The target is the sulfurtransferase complex subunit TusB from a Candidatus Bathyarchaeota archaeon: MLIILSKSPFVGDYASIFDMALRAVQKGEKVGVLHIHDSCTALTSDEYSKKLVDAGLNVYALKADCEARGLLKKIKKEVKIVDYQDWVKLVMDEYDRIVSWT

The starting binder is a nanobody of 124 residues: QVQLQESGGGLVQTGGSLRLSCKASGRDVSRLIVAWSRQAPGKQREFVASIMLSGGKPYYSGSVKGRFTVSRDNAKETVYLQMNDLKPEDSAVYYCAAFYEDGSSSSSEDLRYWGRGTQVTVSS

Structure prediction before any mutation:
Amino acid sequence: MLIILSKSPFVGDYASIFDMALRAVQKGEKVGVLHIHDSCTALTSDEYSKKLVDAGLNVYALKADCEARGLLKKIKKEVKIVDYQDWVKLVMDEYDRIVSWT
Amino acid sequence: QVQLQESGGGLVQTGGSLRLSCKASGRDVSRLIVAWSRQAPGKQREFVASIMLSGGKPYYSGSVKGRFTVSRDNAKETVYLQMNDLKPEDSAVYYCAAFYEDGSSSSSEDLRYWGRGTQVTVSS
């Protein structure tokens, strides 16, 4: 399962998203969270980024949205920075189902 | 909603060419990323090529790079896959898929819209 997150998790229902992701990981499903738009700002938080990584989630951020917000140097190294080509491959080739949380 | 219709599949000899079409209809079609995928019997679906309808560089899988070209005609709301130097291993059902470049969806269950597919068969 790939979750596309566009709004900051601190503004929306983060607990429900995280619970859904954890249940899928517990069933042995590959789970990733792709951060686009304003959600990228959450990846400057060590607590947030480590919580996702420690839960066994693949953590991605769209490069263009990070650059537009001046975040690239502030994002933790465990986060995979992806361009538009990479995220097309994530959506089309690497994950079985794609859930938008916008 | 977005609806996708593939056409142009058929039987062709090794070394031949085909052009597939994907007609997109719905809201904000110019904001779609359109991708071609293919699935041969007993194999996993694989990415072939993609293009953003808003502009930018198309992308290809390593297996088709240099032989296939994806293009767009925004006036017709159509994406093309030009397939040259076809090989028997290119035989598959070819699917057109699309999703919005901003990650928006009318469904929480899948971001992607899928066509029904078109059969390509390459004979030796």

The site combines a helical stretch of the target, including Y84, Q85, W87, V88, V91 and M92, with a neighbouring strand, I98 to S100. Numbering runs sequentially along each chain and follows no antibody scheme. The structures and every effect on binding come from a prediction model, so they are plausible guesses that have not been measured. Each variant is made from the template, the best design up to that point, and compared with it.

What does F99W do in CDR3, where the binder's F99 rests against target W87, V88, V91 and M92?

It is predicted to strengthen binding, and this variant becomes the template. W99 meets the same residues, and its larger ring probably covers their hydrophobic surface more fully. Elsewhere, binder S50 gains contact with target V88, while binder I33, F47 and D102 each lose an interaction.

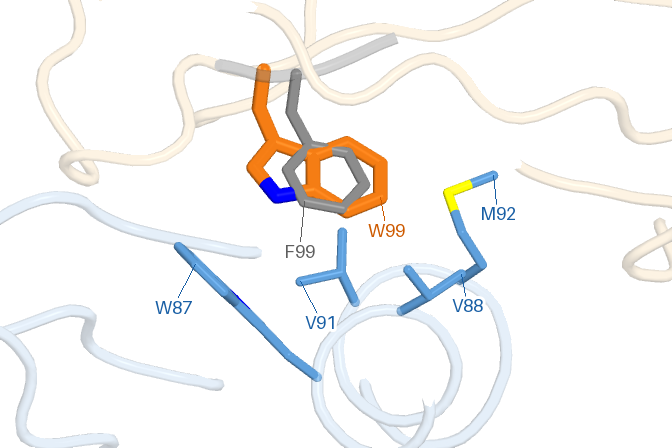
F99W is shown with the old side chain in gray, the new one in orange, and target W87, V88, V91 and M92 in blue. In every panel, a dashed line is a polar contact in that particular model; some don't hold up in repeat predictions, and the text doesn't count them.

How does W99L/D102T/E109S fare, given that W99 covers that helical patch, D102 grazes target S6, I36 and H37, and E109 brushes target I98 and V99?

Computed binding goes down sharply. L99 keeps only target V91, while T102 and S109 remain marginal. The hydrogen bond to target S100 passes from binder G103 to S105. Losing the broad ring is the likeliest cause, although the three replacements cannot be separated.

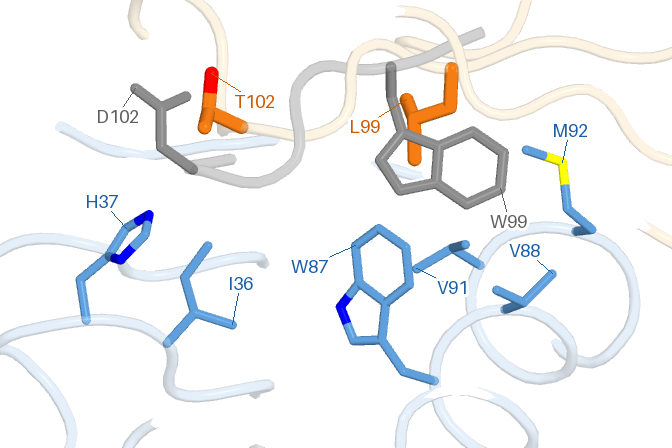
W99L and D102T appear with target I36, H37, W87, V88, V91 and M92.

What about M52E in CDR2, where the methionine lies against target Y84?

The variant is predicted to bind worse. E52 still reaches Y84, so the likely issue is chemistry: a carboxylate is costly to shield from water and suits an aromatic ring less well than methionine does.

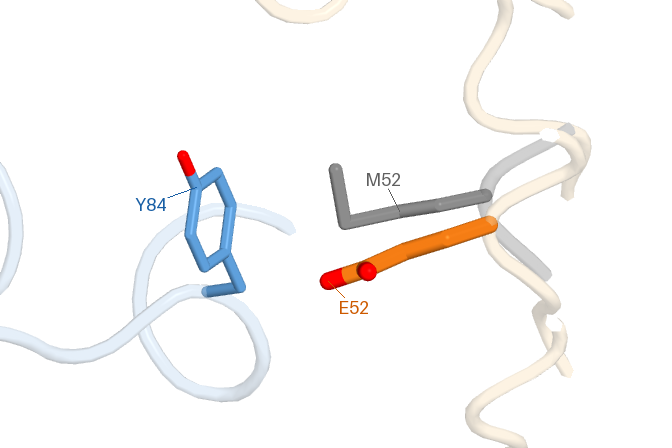
M52E is drawn beside target Y84.

S50 in CDR2 contacts target V88, while in CDR3 D102 skims target S6, I36 and H37 and S108 skims target V99. What follows from S50N/D102N/S108Y?

The combination is predicted to weaken binding. N50 and N102 keep the same partners, and Y108 only brushes the target strand. With so little changed, the contacts do not explain the loss.

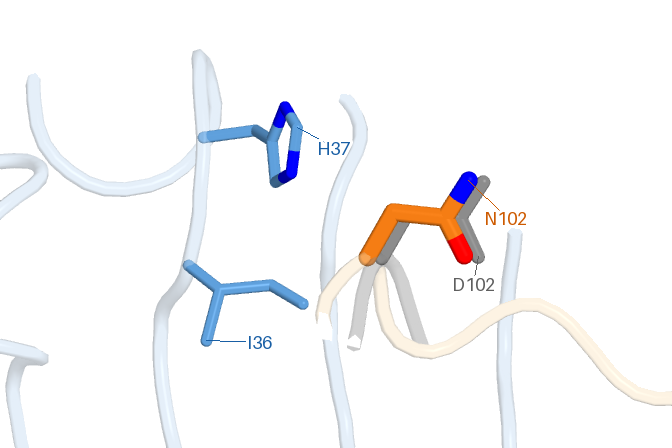
D102N is seen near target I36 and H37.

What happens with Y59F/G103H/S105L, when Y59 in CDR2 leans on target Q85, the G103 backbone hydrogen-bonds to target S100, and S105 lightly touches that serine?

This is predicted to be very damaging, and no reliable bound arrangement emerges. Histidine may crowd a place that suits glycine, or prevent a backbone turn, but no variant tests it alone.

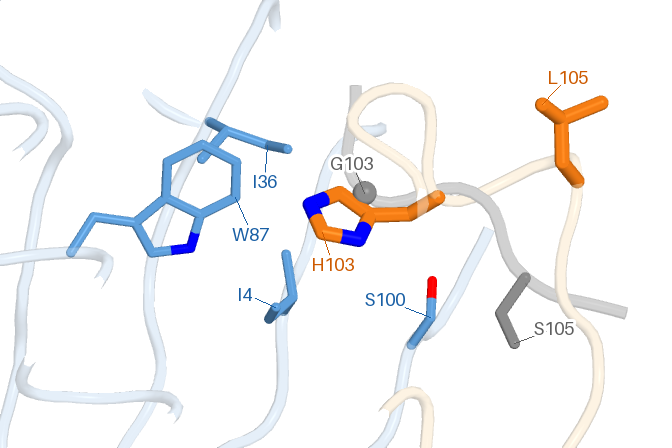
G103H and S105L are shown with target I4, I36, W87 and S100.

How does W99Y compare, exchanging the ring that spans target W87, V88, V91 and M92 for another aromatic?

Computed binding goes down. Y99 holds on to W87 and V91 but loses V88 and M92, and binder R112 picks up contact with M92. A smaller ring with a polar hydroxyl apparently fits this patch less well than tryptophan.

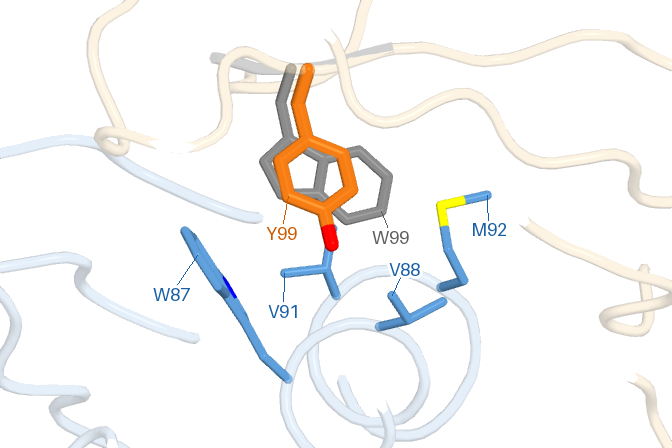
W99Y is set against target W87, V88, V91 and M92.

D110 in CDR3 makes only slight contact with target I98. What is the effect of D110V?

The variant is predicted to bind much worse. V110 sits against target I98 and S100 and forms a backbone hydrogen bond with I98, but binder L111 loses its own bond to that residue, and binder F47 loses one to target D93. The loop may have slipped along the strand, so added contact comes at the expense of the original pairing.

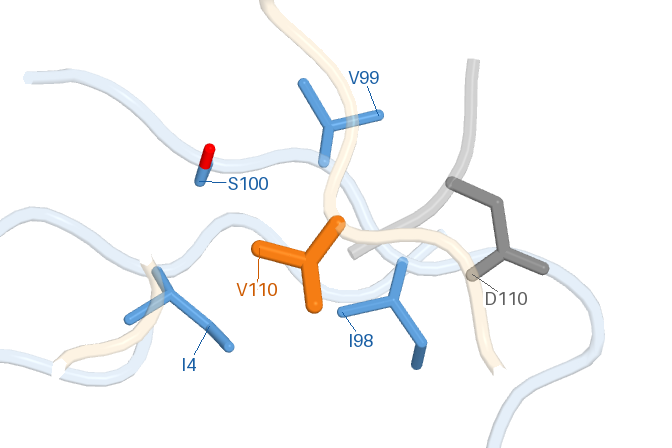
D110V is displayed with target I4, I98, V99 and S100.

What does E101S change, at a CDR3 position that just reaches target I36, H37 and W87?

It is predicted to be tolerated, with no clear gain, so the template stays. S101 grazes target Y84 and W87, which suggests that the glutamate's length and charge contribute little.

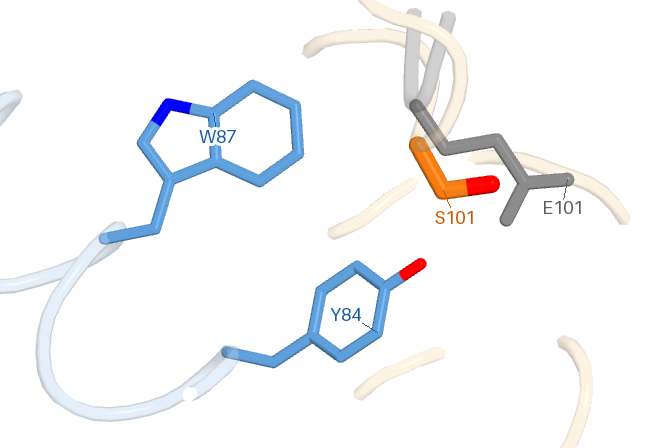
E101S is pictured near target Y84 and W87.

And A35Y/Y59N/E101I, where A35 in CDR1 meets target M92, Y59 meets target Q85, and E101 skirts target I36, H37 and W87?

The set is predicted to weaken binding severely, leaving the binder without a dependable placement. Tyrosine may be too bulky for the space between alanine and M92, though the other replacements could share the blame.

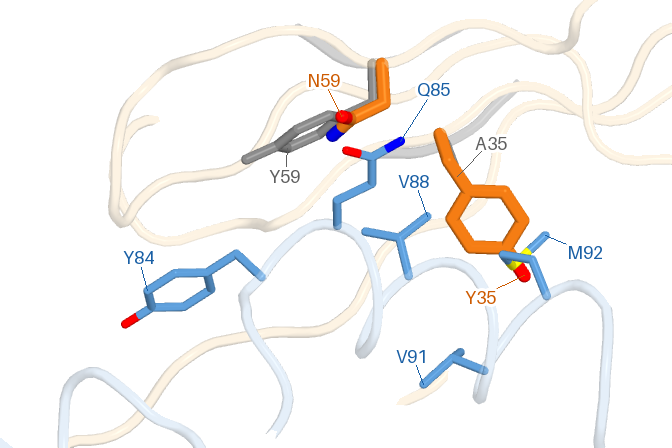
A35Y and Y59N, laid onto the earlier design's pose, appear with target Y84, Q85, V88, V91 and M92.

What comes of S105T in CDR3, where the serine only brushes target S100?

Computed binding is essentially unchanged, and the replacement is not kept. T105 touches S100 just as lightly, so there seems to be room for an extra methyl group. A new backbone hydrogen bond between binder M52 and target Y84 brings no evident benefit.

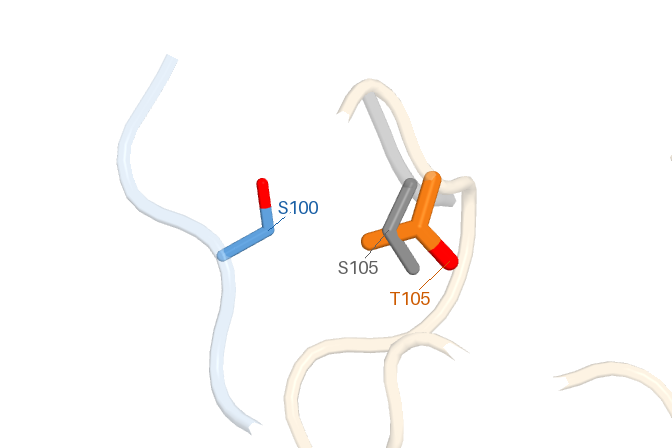
S105T is drawn next to target S100.

R112 in CDR3 hydrogen-bonds to the backbone of target V91 and D96 and lies along target V91 and I98. How does R112K perform?

It is predicted to bind worse. K112 preserves the charge, the nonpolar contacts and the bond to V91, but loses the bond to D96. Arginine's broad guanidinium group can probably bridge backbone carbonyls that lysine's single amino group cannot span.

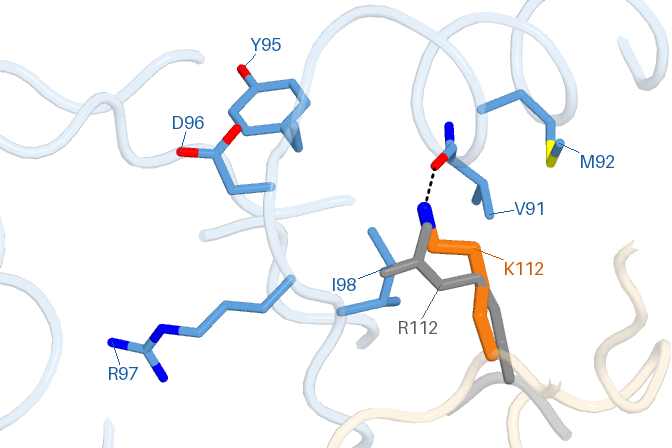
R112K is shown among target V91, M92, Y95, D96, R97 and I98.

What does Y100N/E109D/R112S do, with Y100 grazing target W87, E109 grazing target I98 and V99, and R112 bonded to target V91 and D96?

Computed binding drops steeply. N100 still skims W87, but D109 and S112 make no lasting contact. The binder shifts, its L111 loses the backbone bond with target I98, and its framework R45 bonds to the backbone of target M92. Losing the arginine anchor is a plausible cause, consistent with R112K, though it is not isolated here.

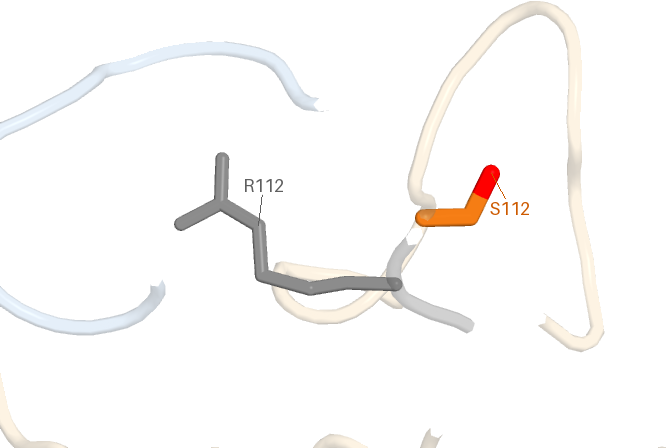
R112S is shown with the old binder laid onto the new pose and no target residue close enough to draw.

How does S50F turn out, at the CDR2 serine facing target V88?

The prediction is neutral, and the template keeps its serine. F50 contacts target Q85 as well as V88. There seems to be space for a ring, but filling it offers no modelled advantage.

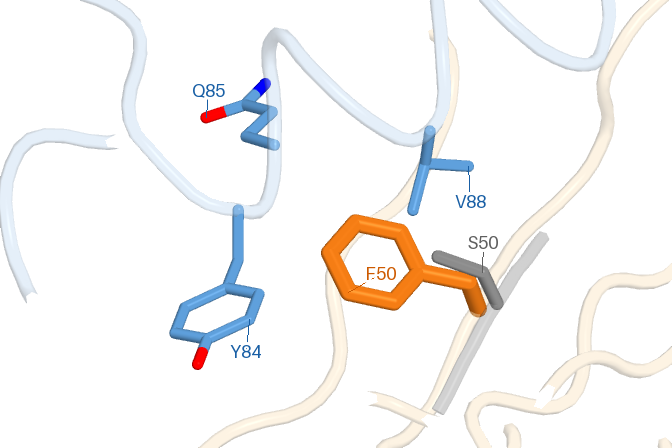
S50F appears with target Y84, Q85 and V88.

What about S108D, where the CDR3 serine makes glancing contact with target V99?

It is predicted to be tolerated, without displacing the template. D108 stays just as peripheral, and its charge probably remains exposed to water.

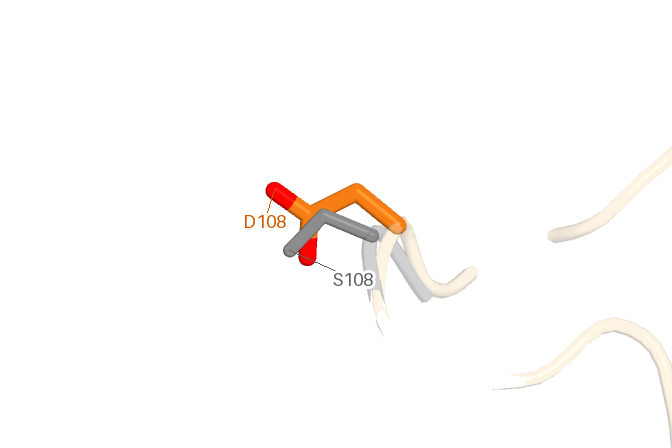
S108D is drawn with no target residue near enough to include.

What is the result of Y59L, replacing the tyrosine that rests on target Q85?

Computed binding stays about level, so Y59 is retained. L59 keeps Q85 and adds target V88, suggesting that neither the ring nor its hydroxyl is essential here.

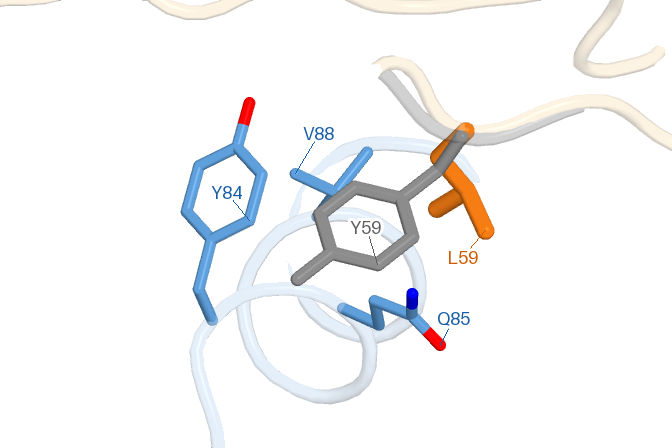
Y59L is seen against target Y84, Q85 and V88.

How does D110Y fare, putting an aromatic where the aspartate lightly meets target I98?

It is predicted to be highly damaging, and the complex cannot be modelled with confidence. Since valine also fares badly, the aspartate may support the loop's shape or favor a water-facing orientation, roles its sparse contacts would not reveal.

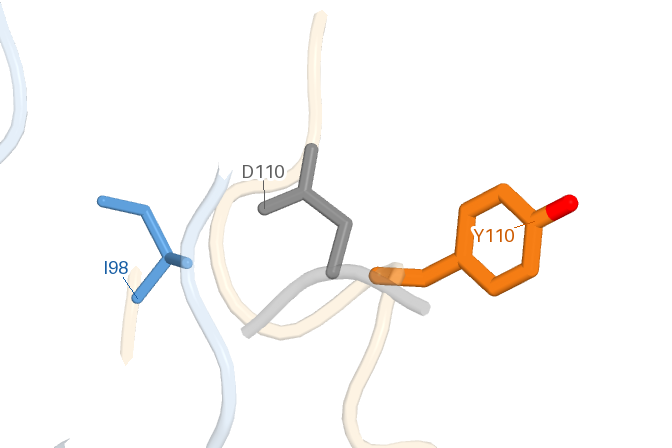
D110Y is shown beside target I98.

In CDR3, S105 brushes target S100, S107 has no consistent partner, and L111 lies against target I98 and pairs with its backbone. What does S105G/S107P/L111V bring?

It is predicted to be advantageous and becomes the template. V111 keeps the backbone bond and now contacts target I98, V99 and S100. G105 grazes target S100 and T102, and P107 grazes target M20, V99 and S100. Binder S106 gains a backbone bond with target S100, while binder D110 settles against target I98 and bonds to its backbone. Valine favors strand geometry, and glycine and proline may shape the approaching turn, but the credit belongs to the set.

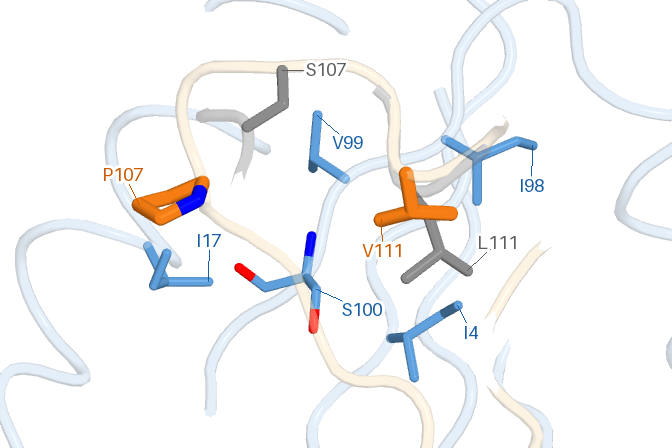
L111V and S107P are drawn with target I4, I17, I98, V99 and S100.

What happens with Y59D/W99E/Y100L, where Y59 contacts target Q85, W99 covers target W87, V88, V91 and M92, and Y100 skims target W87?

The variant is predicted to bind far worse, with no trustworthy binding geometry, and the template stands. Placing a charge on the hydrophobic patch is the most likely cause, although the other replacements may contribute.

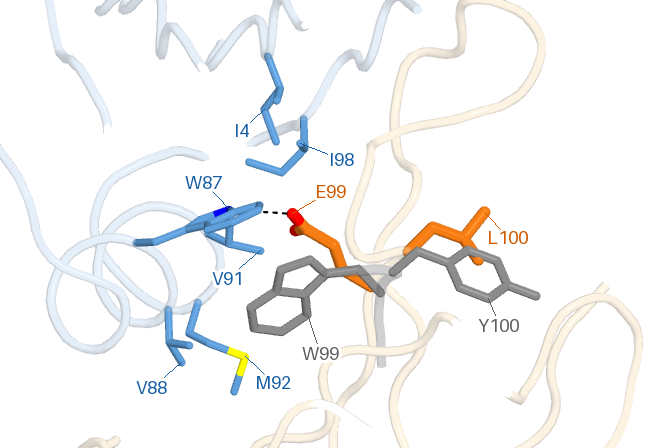
W99E and Y100L are shown with target I4, W87, V88, V91, M92 and I98.

The best design overall carries F99W/S105G/S107P/L111V, has a confidently modelled interface, and is predicted to bind far better than the starting nanobody: QVQLQESGGGLVQTGGSLRLSCKASGRDVSRLIVAWSRQAPGKQREFVASIMLSGGKPYYSGSVKGRFTVSRDNAKETVYLQMNDLKPEDSAVYYCAAWYEDGSGSPSEDVRYWGRGTQVTVSS

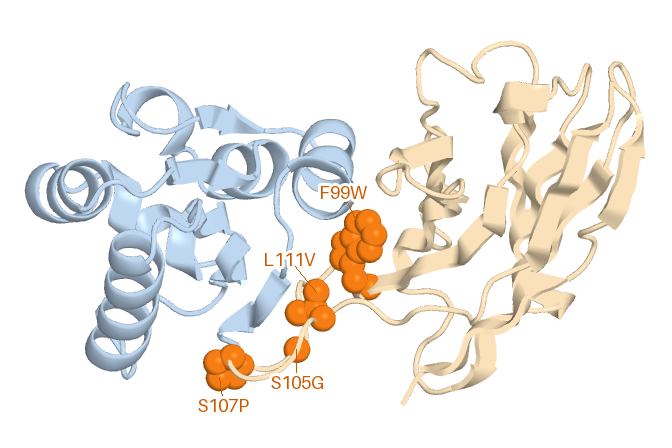
The whole final complex shows the target in pale blue, the binder in pale orange, and side chains that differ from the start as orange spheres.

What does this target want from a binder?

The predictions favor broad hydrophobic cover over target W87, V88, V91 and M92, best supplied by binder W99 and surrounded by I33, A35, F47, A97 and W114. They also favor hydrogen bonding along target I98 to S100, through binder G103, S106, D110 and V111, with G105, P107 and V111 beneficial as a group. Binder position 112 prefers arginine, which reaches the backbone of both V91 and D96 on the target, and position 52 prefers methionine to glutamate against target Y84. Single replacements at binder positions 50, 59, 101, 105 and 108 are tolerated but gain nothing.

The predictions argue against smaller or charged side chains at binder position 99, hydrophobic replacements for D110, and shortening R112. Bulk at A35 or G103 is also suspect, though tested only in combinations. Extra contact alone does not ensure better computed binding, especially when it disturbs the pairing with the target strand.